# Fitting a minibinder to the acidic loops of a DUF2750 protein

How does a helical protein grip a surface made of loops, where carboxylates lie among nonpolar side chains and exposed backbone? Each polar group it covers gives up some contact with water and needs something in return. That is the problem posed by this site on a DUF2750 domain-containing protein from Gammaproteobacteria.

Target sequence: MTTAINPPAVLGEDEDANYQLFLEQVQHTGQVWGLHGEDGWALCPSVEFEETEVFPFWSDERYAAALCTDEWSTYKPKAISLQDFATEWLPGIHEDNAMVGPNWDTEMSGLELEPADMAAALSAD

Starting minibinder, 89 residues: SKYEAMRELREIFRKMPDKREALIYTAKIGLELAKDEKFRRRLESAYEKAEKNLSDPEIIQYPTFLVRLLAKNVEVLERVVKILREMMR

Computed backbone of the complex, before any changes:
């Protein structure tokens, strides 16, 4: 059985495994979760590229909610349909020359990906 | 390990009463320890931005950013954590 049907309660330490879980779960549920606050959607500077922003997203509300502490305590999980994510969000983030971060854990470990690469991975599944 | 050091740094940030001062001091220690020029450049930029932008909405993101940045050099991250923990004893 894939973890998409019975997802773990908390994310593990393996960034690549967390990304694979993200891809499986969002296709299963049809939903993507971001963090939303007074100033809009959460974003963080890229550690890979200067002057570049990263938008983090989660495959399960519980994973996103776990990040709503410390500096993100004023943010709440907010759902995006997978259809909107694929047709509006990923292309829009690409146009802004920004990156996406799938399933970052509570220790802030996680990948930074080009939106086009994530879009391709979602299409292949 | 990288994961443990990231967790420990987050815990240190939670314990420090002045969040901005914690970020500035952590970045400064990281800069003093780092030897790789590219990595030092990124730390210097982070330090200067944290120091200058007290009311900037971007400062909210800086605990996340700084932990992730230091994690790109686990040796430096672990040494920063060790120093900070010794100072807080």
């Amino acid at each position: 059985m894939t973890t998409a049907i019975n997802p773990p309660a908390v994310l593990g330490e393996d960034e690549d495994a967390n990304y694979q879980l993200f891809l499986e779960q969002v296709q299963h549920t049809g939903q993507v979760w971001g963090l939303h606050g007074e100033d809009g959607w959460a974003l963080c500077p890229s550690v890979e590229f200067e002057e570049t922003e990263v938008f983090p997203f989660w495959s399960d509300e519980r994973y996103a909610a776990a990040l709503c502490t410390d500096e993100w305590s004023t943010y709440k999980p907010k759902a995006i349909s997978l259809q909107d994510f694929a047709t509006e969000w990923l292309p829009g983030i690409h146009e802004d020359n920004a990156m996406v971060g799938p399933n970052w854990d509570t220790e802030m470990s996680g990948l930074e990906l080009e939106p086009a690469d994530m879009a391709a991975a979602l299409s292949a599944d | 390990s990288k994961y443990e050091a990231m967790r420990e740094l987050r815990e240190i940030f939670r314990k420090m009463p002045d969040k901005r001062e914690a970020l500035i001091y952590t970045a400064k220690i990281g800069l003093e320890l780092a030897k790789d020029e590219k990595f030092r450049r990124r730390l210097e930029s982070a330090y200067e931005k944290a120091e200058k932008n007290l009311s900037d909405p971007e400062i909210i993101q800086y605990p996340t950013f700084l932990v992730r940045l230091l994690a790109k050099n686990v040796e430096v991250l672990e040494r920063v954590v060790k120093i900070l923990r010794e100072m807080m004893r």

All structures and binding effects here come from a computational model, not from measurement. Each mutant is built on, and compared with, the best design so far, called the reference. Replacements are always in the binder.

## The contacts of helices 3 and 1

Is the R42H mutant predicted to strengthen or weaken binding to the target?

Prediction: It weakens binding. On binder helix 3, R42 hydrogen-bonds to the backbone of target S46 and V47. Histidine still touches target V47 and E50 but keeps only the bond to S46, probably because its short ring cannot span both sites. The starting design remains the reference.

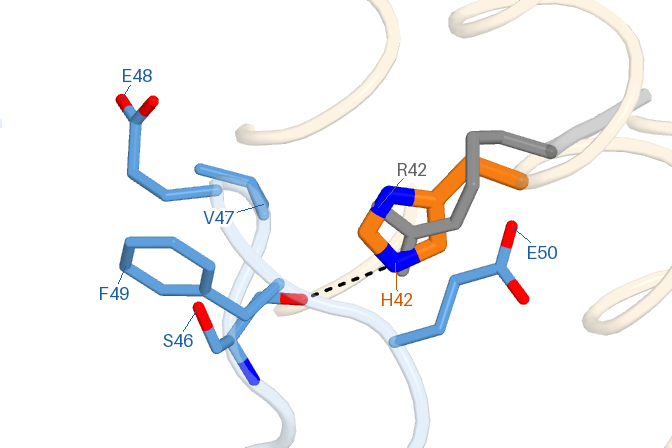
R42H beside target S46, V47 and E50, with the old side chain gray, the new one orange and target residues blue. These views use one predicted model apiece and draw its polar contacts as dashes; the text goes by what most predictions agree on, which may be fewer bonds.

How does predicted affinity change with Y3R+Y25K?

Prediction: It rises. On binder helix 1, R3 lies against target E13 and E107 as the tyrosine did, and adds salt bridges to target E13 and D105. Position 25 on helix 2 has no steady target contact before or after. Charge pairing is the likely explanation, though this mutant cannot separate the two replacements. Both enter the reference.

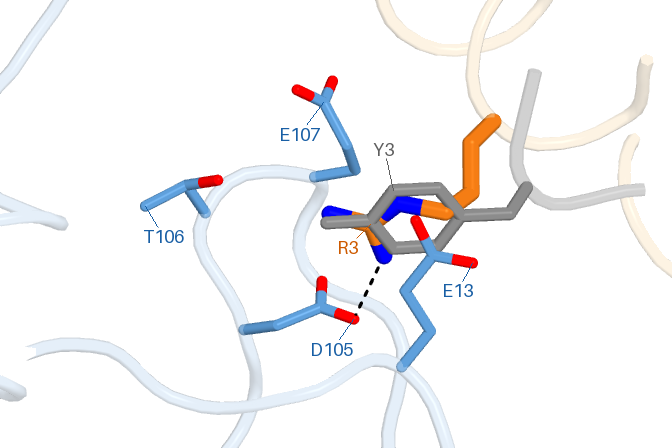
Y3R with target E13, D105 and E107.

## Behind the binding face

In the model, does M16A tighten or loosen the complex?

Prediction: It loosens the complex, so M16 stays. Neither residue at this loop position steadily touches the target. Elsewhere, binder I60 loses contact with target E71, binder Y62 leaves target P45, and binder E58 approaches the like-charged target E53. Methionine may help to hold the binding face in shape.

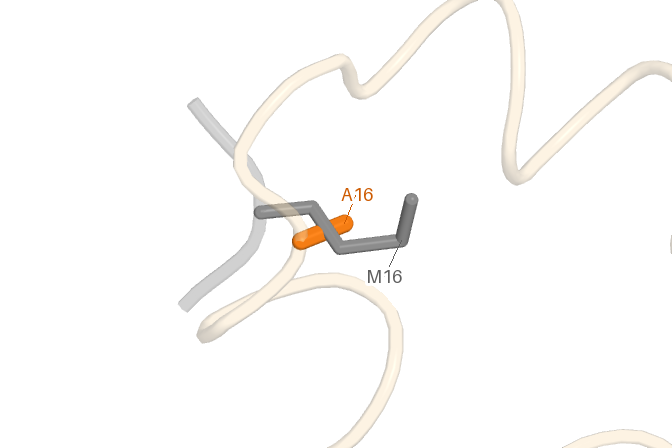
M16A, with no target residue near enough to draw.

How does E44I+N73Y alter the interaction between binder and target?

Prediction: The interaction is greatly diminished, and the pair is dropped. Neither E44 on binder helix 3 nor N73 in a binder loop has a steady target contact, yet the mutant cannot be placed with confidence. The contacts do not explain why, or which replacement matters.

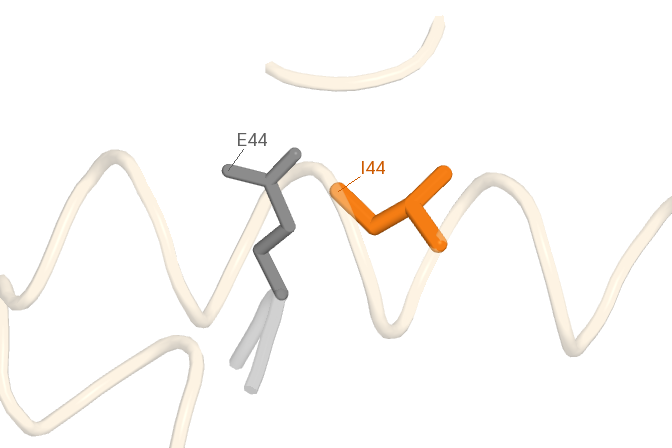
E44I, overlaid on the reference pose, with no target residue close enough to show.

## Along helix 1

Is R10K expected to strengthen or weaken binding?

Prediction: It weakens binding, and R10 is retained. The arginine forms a salt bridge with target D70, whereas lysine hydrogen-bonds to the backbone of target T106 and rests on target M108. A new bridge from binder K49 to target E51 apparently does not compensate. Keeping a charge does not guarantee keeping its partner.

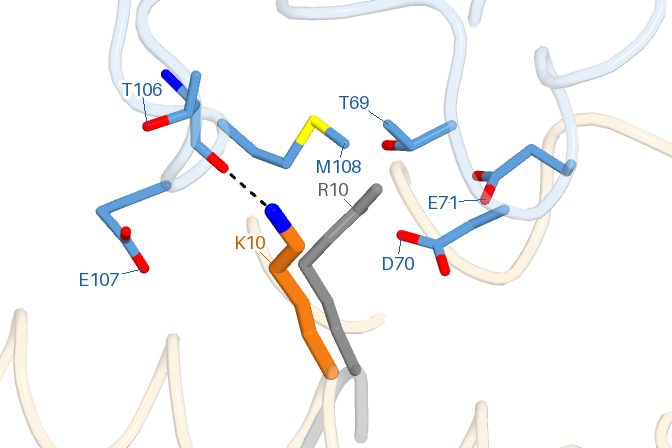
R10K with target D70, T106 and M108.

What happens to predicted affinity with R3V?

Prediction: It falls. Valine touches only target E13, giving up both salt bridges and the contact with target E107. This single replacement supports the idea that a long, positive side chain suits this acidic cluster. R3 stays.

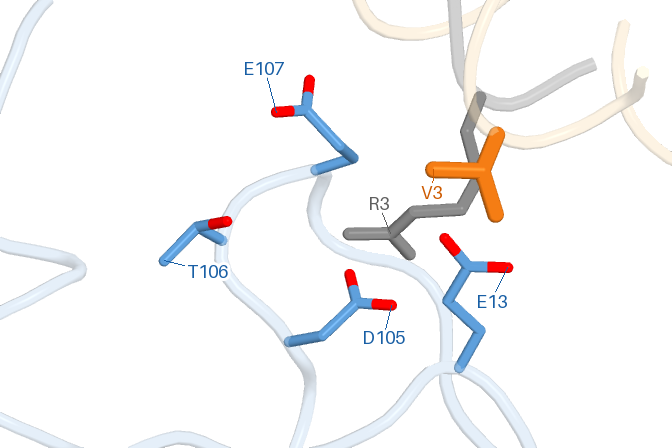
R3V near target E13, D105 and E107.

## In and around helix 4

Does L70A+E78K tighten or loosen the modelled complex?

Prediction: It loosens the complex severely, and neither replacement is kept. Binder L70 on helix 4 and E78 on helix 5 make no steady target contact, and the mutant has no reliable bound arrangement. Trimming a leucine or reversing a charge could disturb the binder's fold, but the contacts offer no explanation.

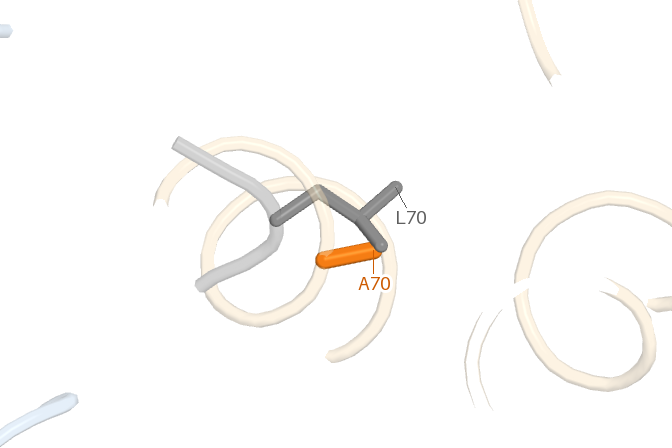
L70A, superimposed on the reference pose, with no target residue in drawing range.

How does T64V alter the modelled interaction?

Prediction: It leaves the interaction about the same. On helix 4, T64 sits against target C44 and M108 and hydrogen-bonds to target E71 through both backbone and side chain. The similarly sized valine loses the hydroxyl's bond but adds packing against target E71 and W72. The trade appears even, and the reference keeps T64.

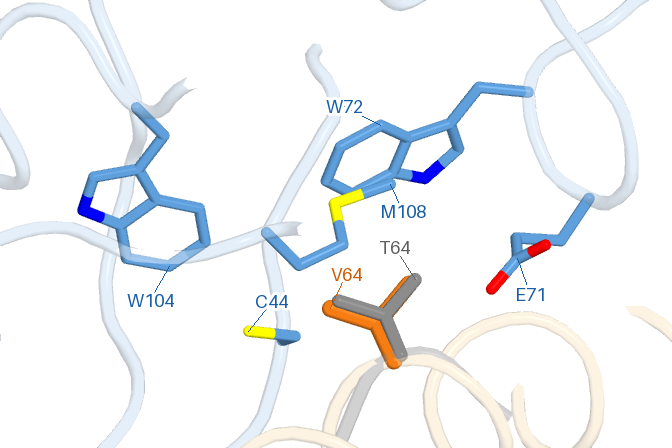
T64V among target C44, E71, W72 and M108.

Is L69I predicted to strengthen or weaken binding?

Prediction: It weakens binding sharply, so L69 remains. Both isomers touch target V47, and binder Q61 even gains a hydrogen bond to the backbone of target L43, so the contacts do not account for the drop. Isoleucine branches closer to the backbone and may fit this helix less comfortably.

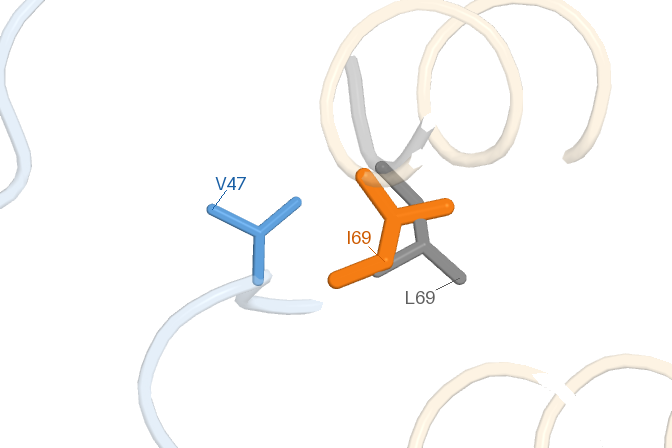
L69I next to target V47.

## Where helices 1 and 4 meet the loops

What change in predicted affinity follows from M6R?

Prediction: Affinity falls, and M6 stays. On helix 1, methionine only grazes target E107 and S109. Arginine packs against both and hydrogen-bonds to S109, while binder Y62 loses contact with target P45. The added contacts may not repay the cost of confining a flexible, well-hydrated side chain.

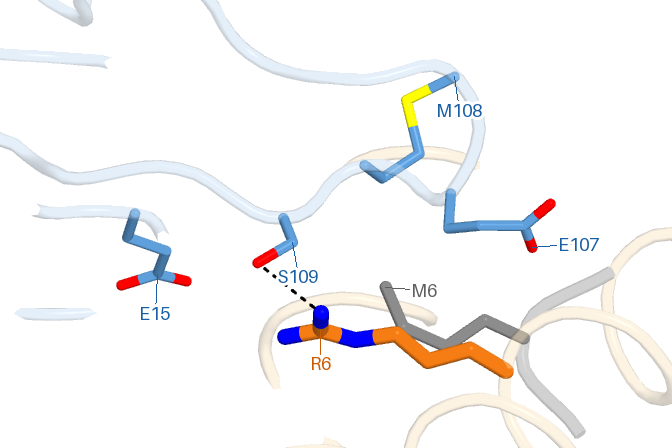
M6R with target E15, E107 and S109.

In the model, does F65A tighten or loosen the complex?

Prediction: It loosens the complex greatly. The F65 ring on helix 4 covers target P45 and V47, and with alanine the model finds no convincing placement. A methyl group is probably too small to cover this nonpolar patch. F65 is retained.

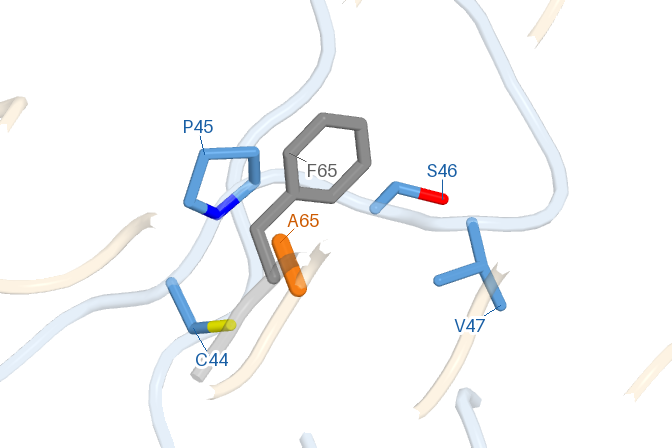
F65A beside target P45 and V47.

What does R7V do to the computed interaction?

Prediction: The interaction is diminished. On helix 1, R7 both rests against target E107 and forms a salt bridge with it. Valine keeps the contact without the charge, suggesting that the ion pair matters. The reference keeps R7.

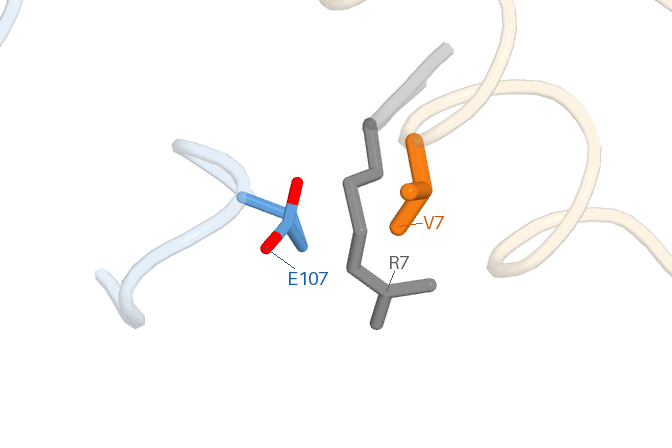
R7V next to target E107.

Is R68F expected to strengthen or weaken binding?

Prediction: It weakens binding greatly, so R68 stays. This helix 4 arginine lies against target W104 and M108, hydrogen-bonds to the backbone of target M108 and G110, and pairs with target E112. The mutant has no dependable pose, plausibly because phenylalanine offers packing but none of that polar chemistry.

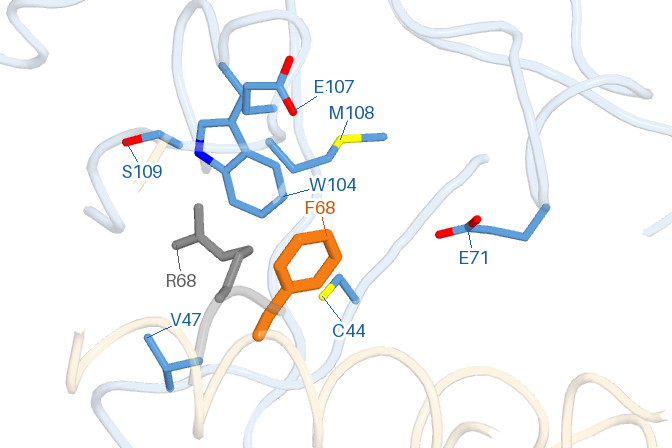
R68F, overlaid on the reference pose, with target W104, M108 and S109.

How does predicted affinity respond to I60K?

Prediction: It falls steeply, and I60 is kept. On helix 4, the isoleucine nestles against target E71 and Y75. Lysine might seem a natural partner for the glutamate, yet the mutant cannot be docked confidently. This spot seems to call for nonpolar packing despite the nearby acid.

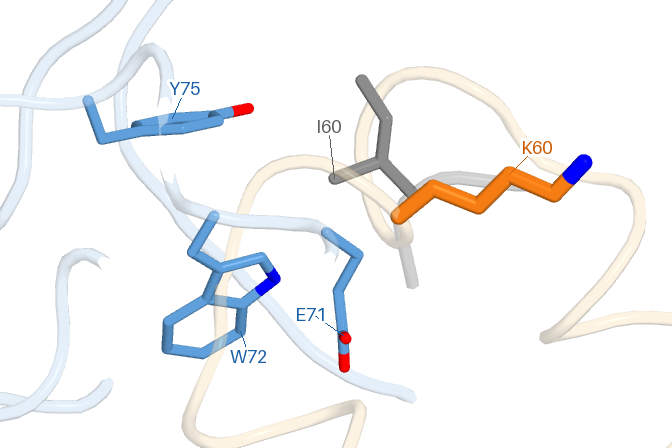
I60K, laid onto the reference pose, with target E71, W72 and Y75.

Does R14K+T64W tighten or loosen the modelled complex?

Prediction: It loosens the complex substantially, and the pair is discarded. On helix 1, K14 preserves the salt bridge to target D70. Binder W64 reaches target L67 and W72 but loses the contact with target C44 and its own backbone bond to target E71. Tryptophan's bulk is a plausible cause, although neither replacement is tested alone.

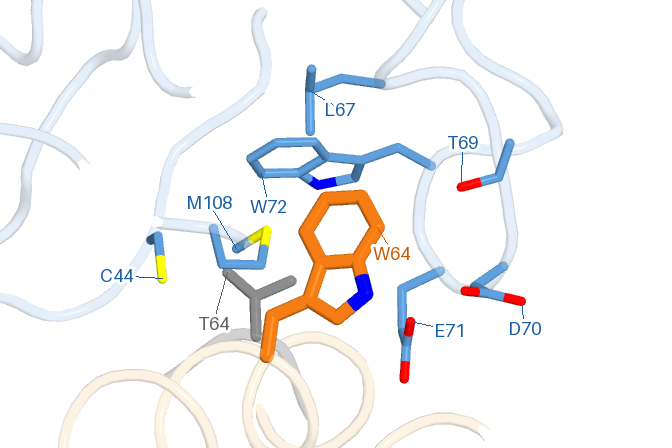
T64W among target C44, L67, E71 and W72.

How does M6A+T64Y affect the interaction with the target?

Prediction: The interaction is diminished, leaving the reference unchanged. Binder A6 merely brushes target E107. Binder Y64 hydrogen-bonds to the backbone of target T69, E71 and W72 but, like tryptophan, loses target C44. A large ring may shift how helix 4 sits, though the shorter side chain at position 6 could also contribute.

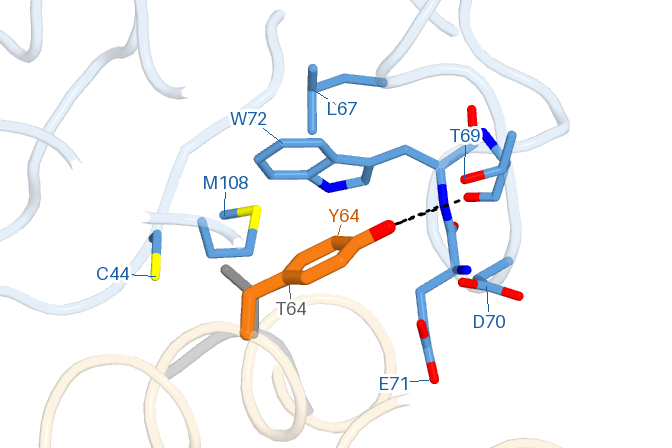
T64Y with target C44, T69, E71 and W72.

Is I60Q+R68K predicted to strengthen or weaken binding?

Prediction: It weakens binding markedly, and neither replacement is carried forward. No trustworthy pose emerges. Glutamine puts a polar amide where isoleucine met target E71 and Y75, and lysine lacks the broad guanidinium group suited to linking target M108, G110 and E112. Either change, or both, could be responsible.

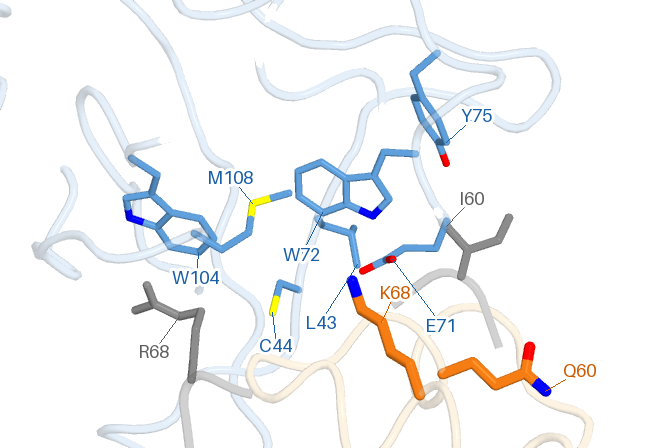
I60Q+R68K, overlaid on the reference pose, with target E71, Y75, W104 and M108.

What is the change in predicted affinity with P57T?

Prediction: Affinity rises substantially. Near the start of helix 4, P57 has no steady target contact, whereas threonine hydrogen-bonds to target D39. Target C44 also exchanges its contact with binder T64 for one with binder Q61. The gain plausibly comes from offering the carboxylate a donor, which proline lacks, perhaps helped by a small adjustment of the helix. T57 joins the reference.

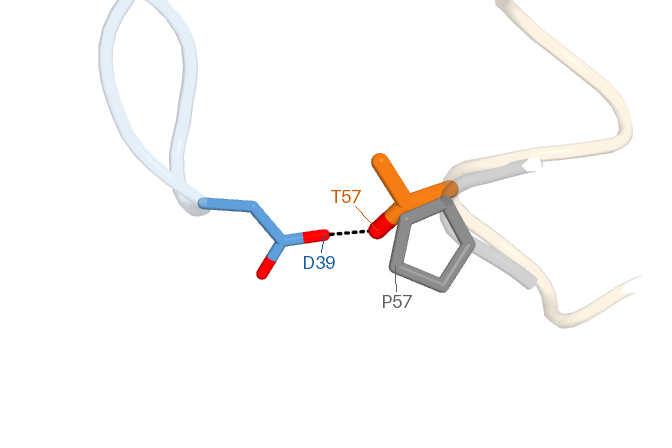
P57T beside target D39.

## The whole interface

The best design overall is Y3R+Y25K+P57T, predicted to bind far better than the starting minibinder.

Final sequence: SKREAMRELREIFRKMPDKREALIKTAKIGLELAKDEKFRRRLESAYEKAEKNLSDTEIIQYPTFLVRLLAKNVEVLERVVKILREMMR

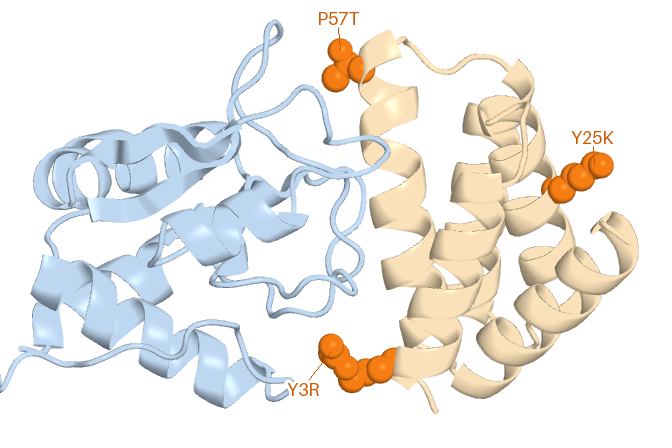
The final complex, with the target pale blue, the binder pale orange and side chains that differ from the start as orange spheres.

The predictions favor arginines where the target presents carboxylates or open backbone. On binder helix 1, R3 pairs with target E13 and D105, R7 meets target E107, and R10 pairs with target D70. Binder R42 spans the backbone of target S46 and V47, while binder R68 combines packing, backbone bonds and a salt bridge to target E112.

On helix 4, they favor nonpolar side chains of particular shapes: I60 against target Y75, the F65 ring over target P45 and V47, and leucine rather than isoleucine at 69. Binder position 64 accepts a compact threonine or valine, and threonine at 57 supplies a hydrogen bond to target D39.

The predictions argue against shortening those arginines, shrinking F65, or adding positive charge at binder positions 6 and 60 just because an acid is near. Large aromatics at 64 also look unfavorable, though they appear only in double mutants. Even binder residues with no steady target contact, such as M16, deserve care, since replacing them can lower predicted affinity.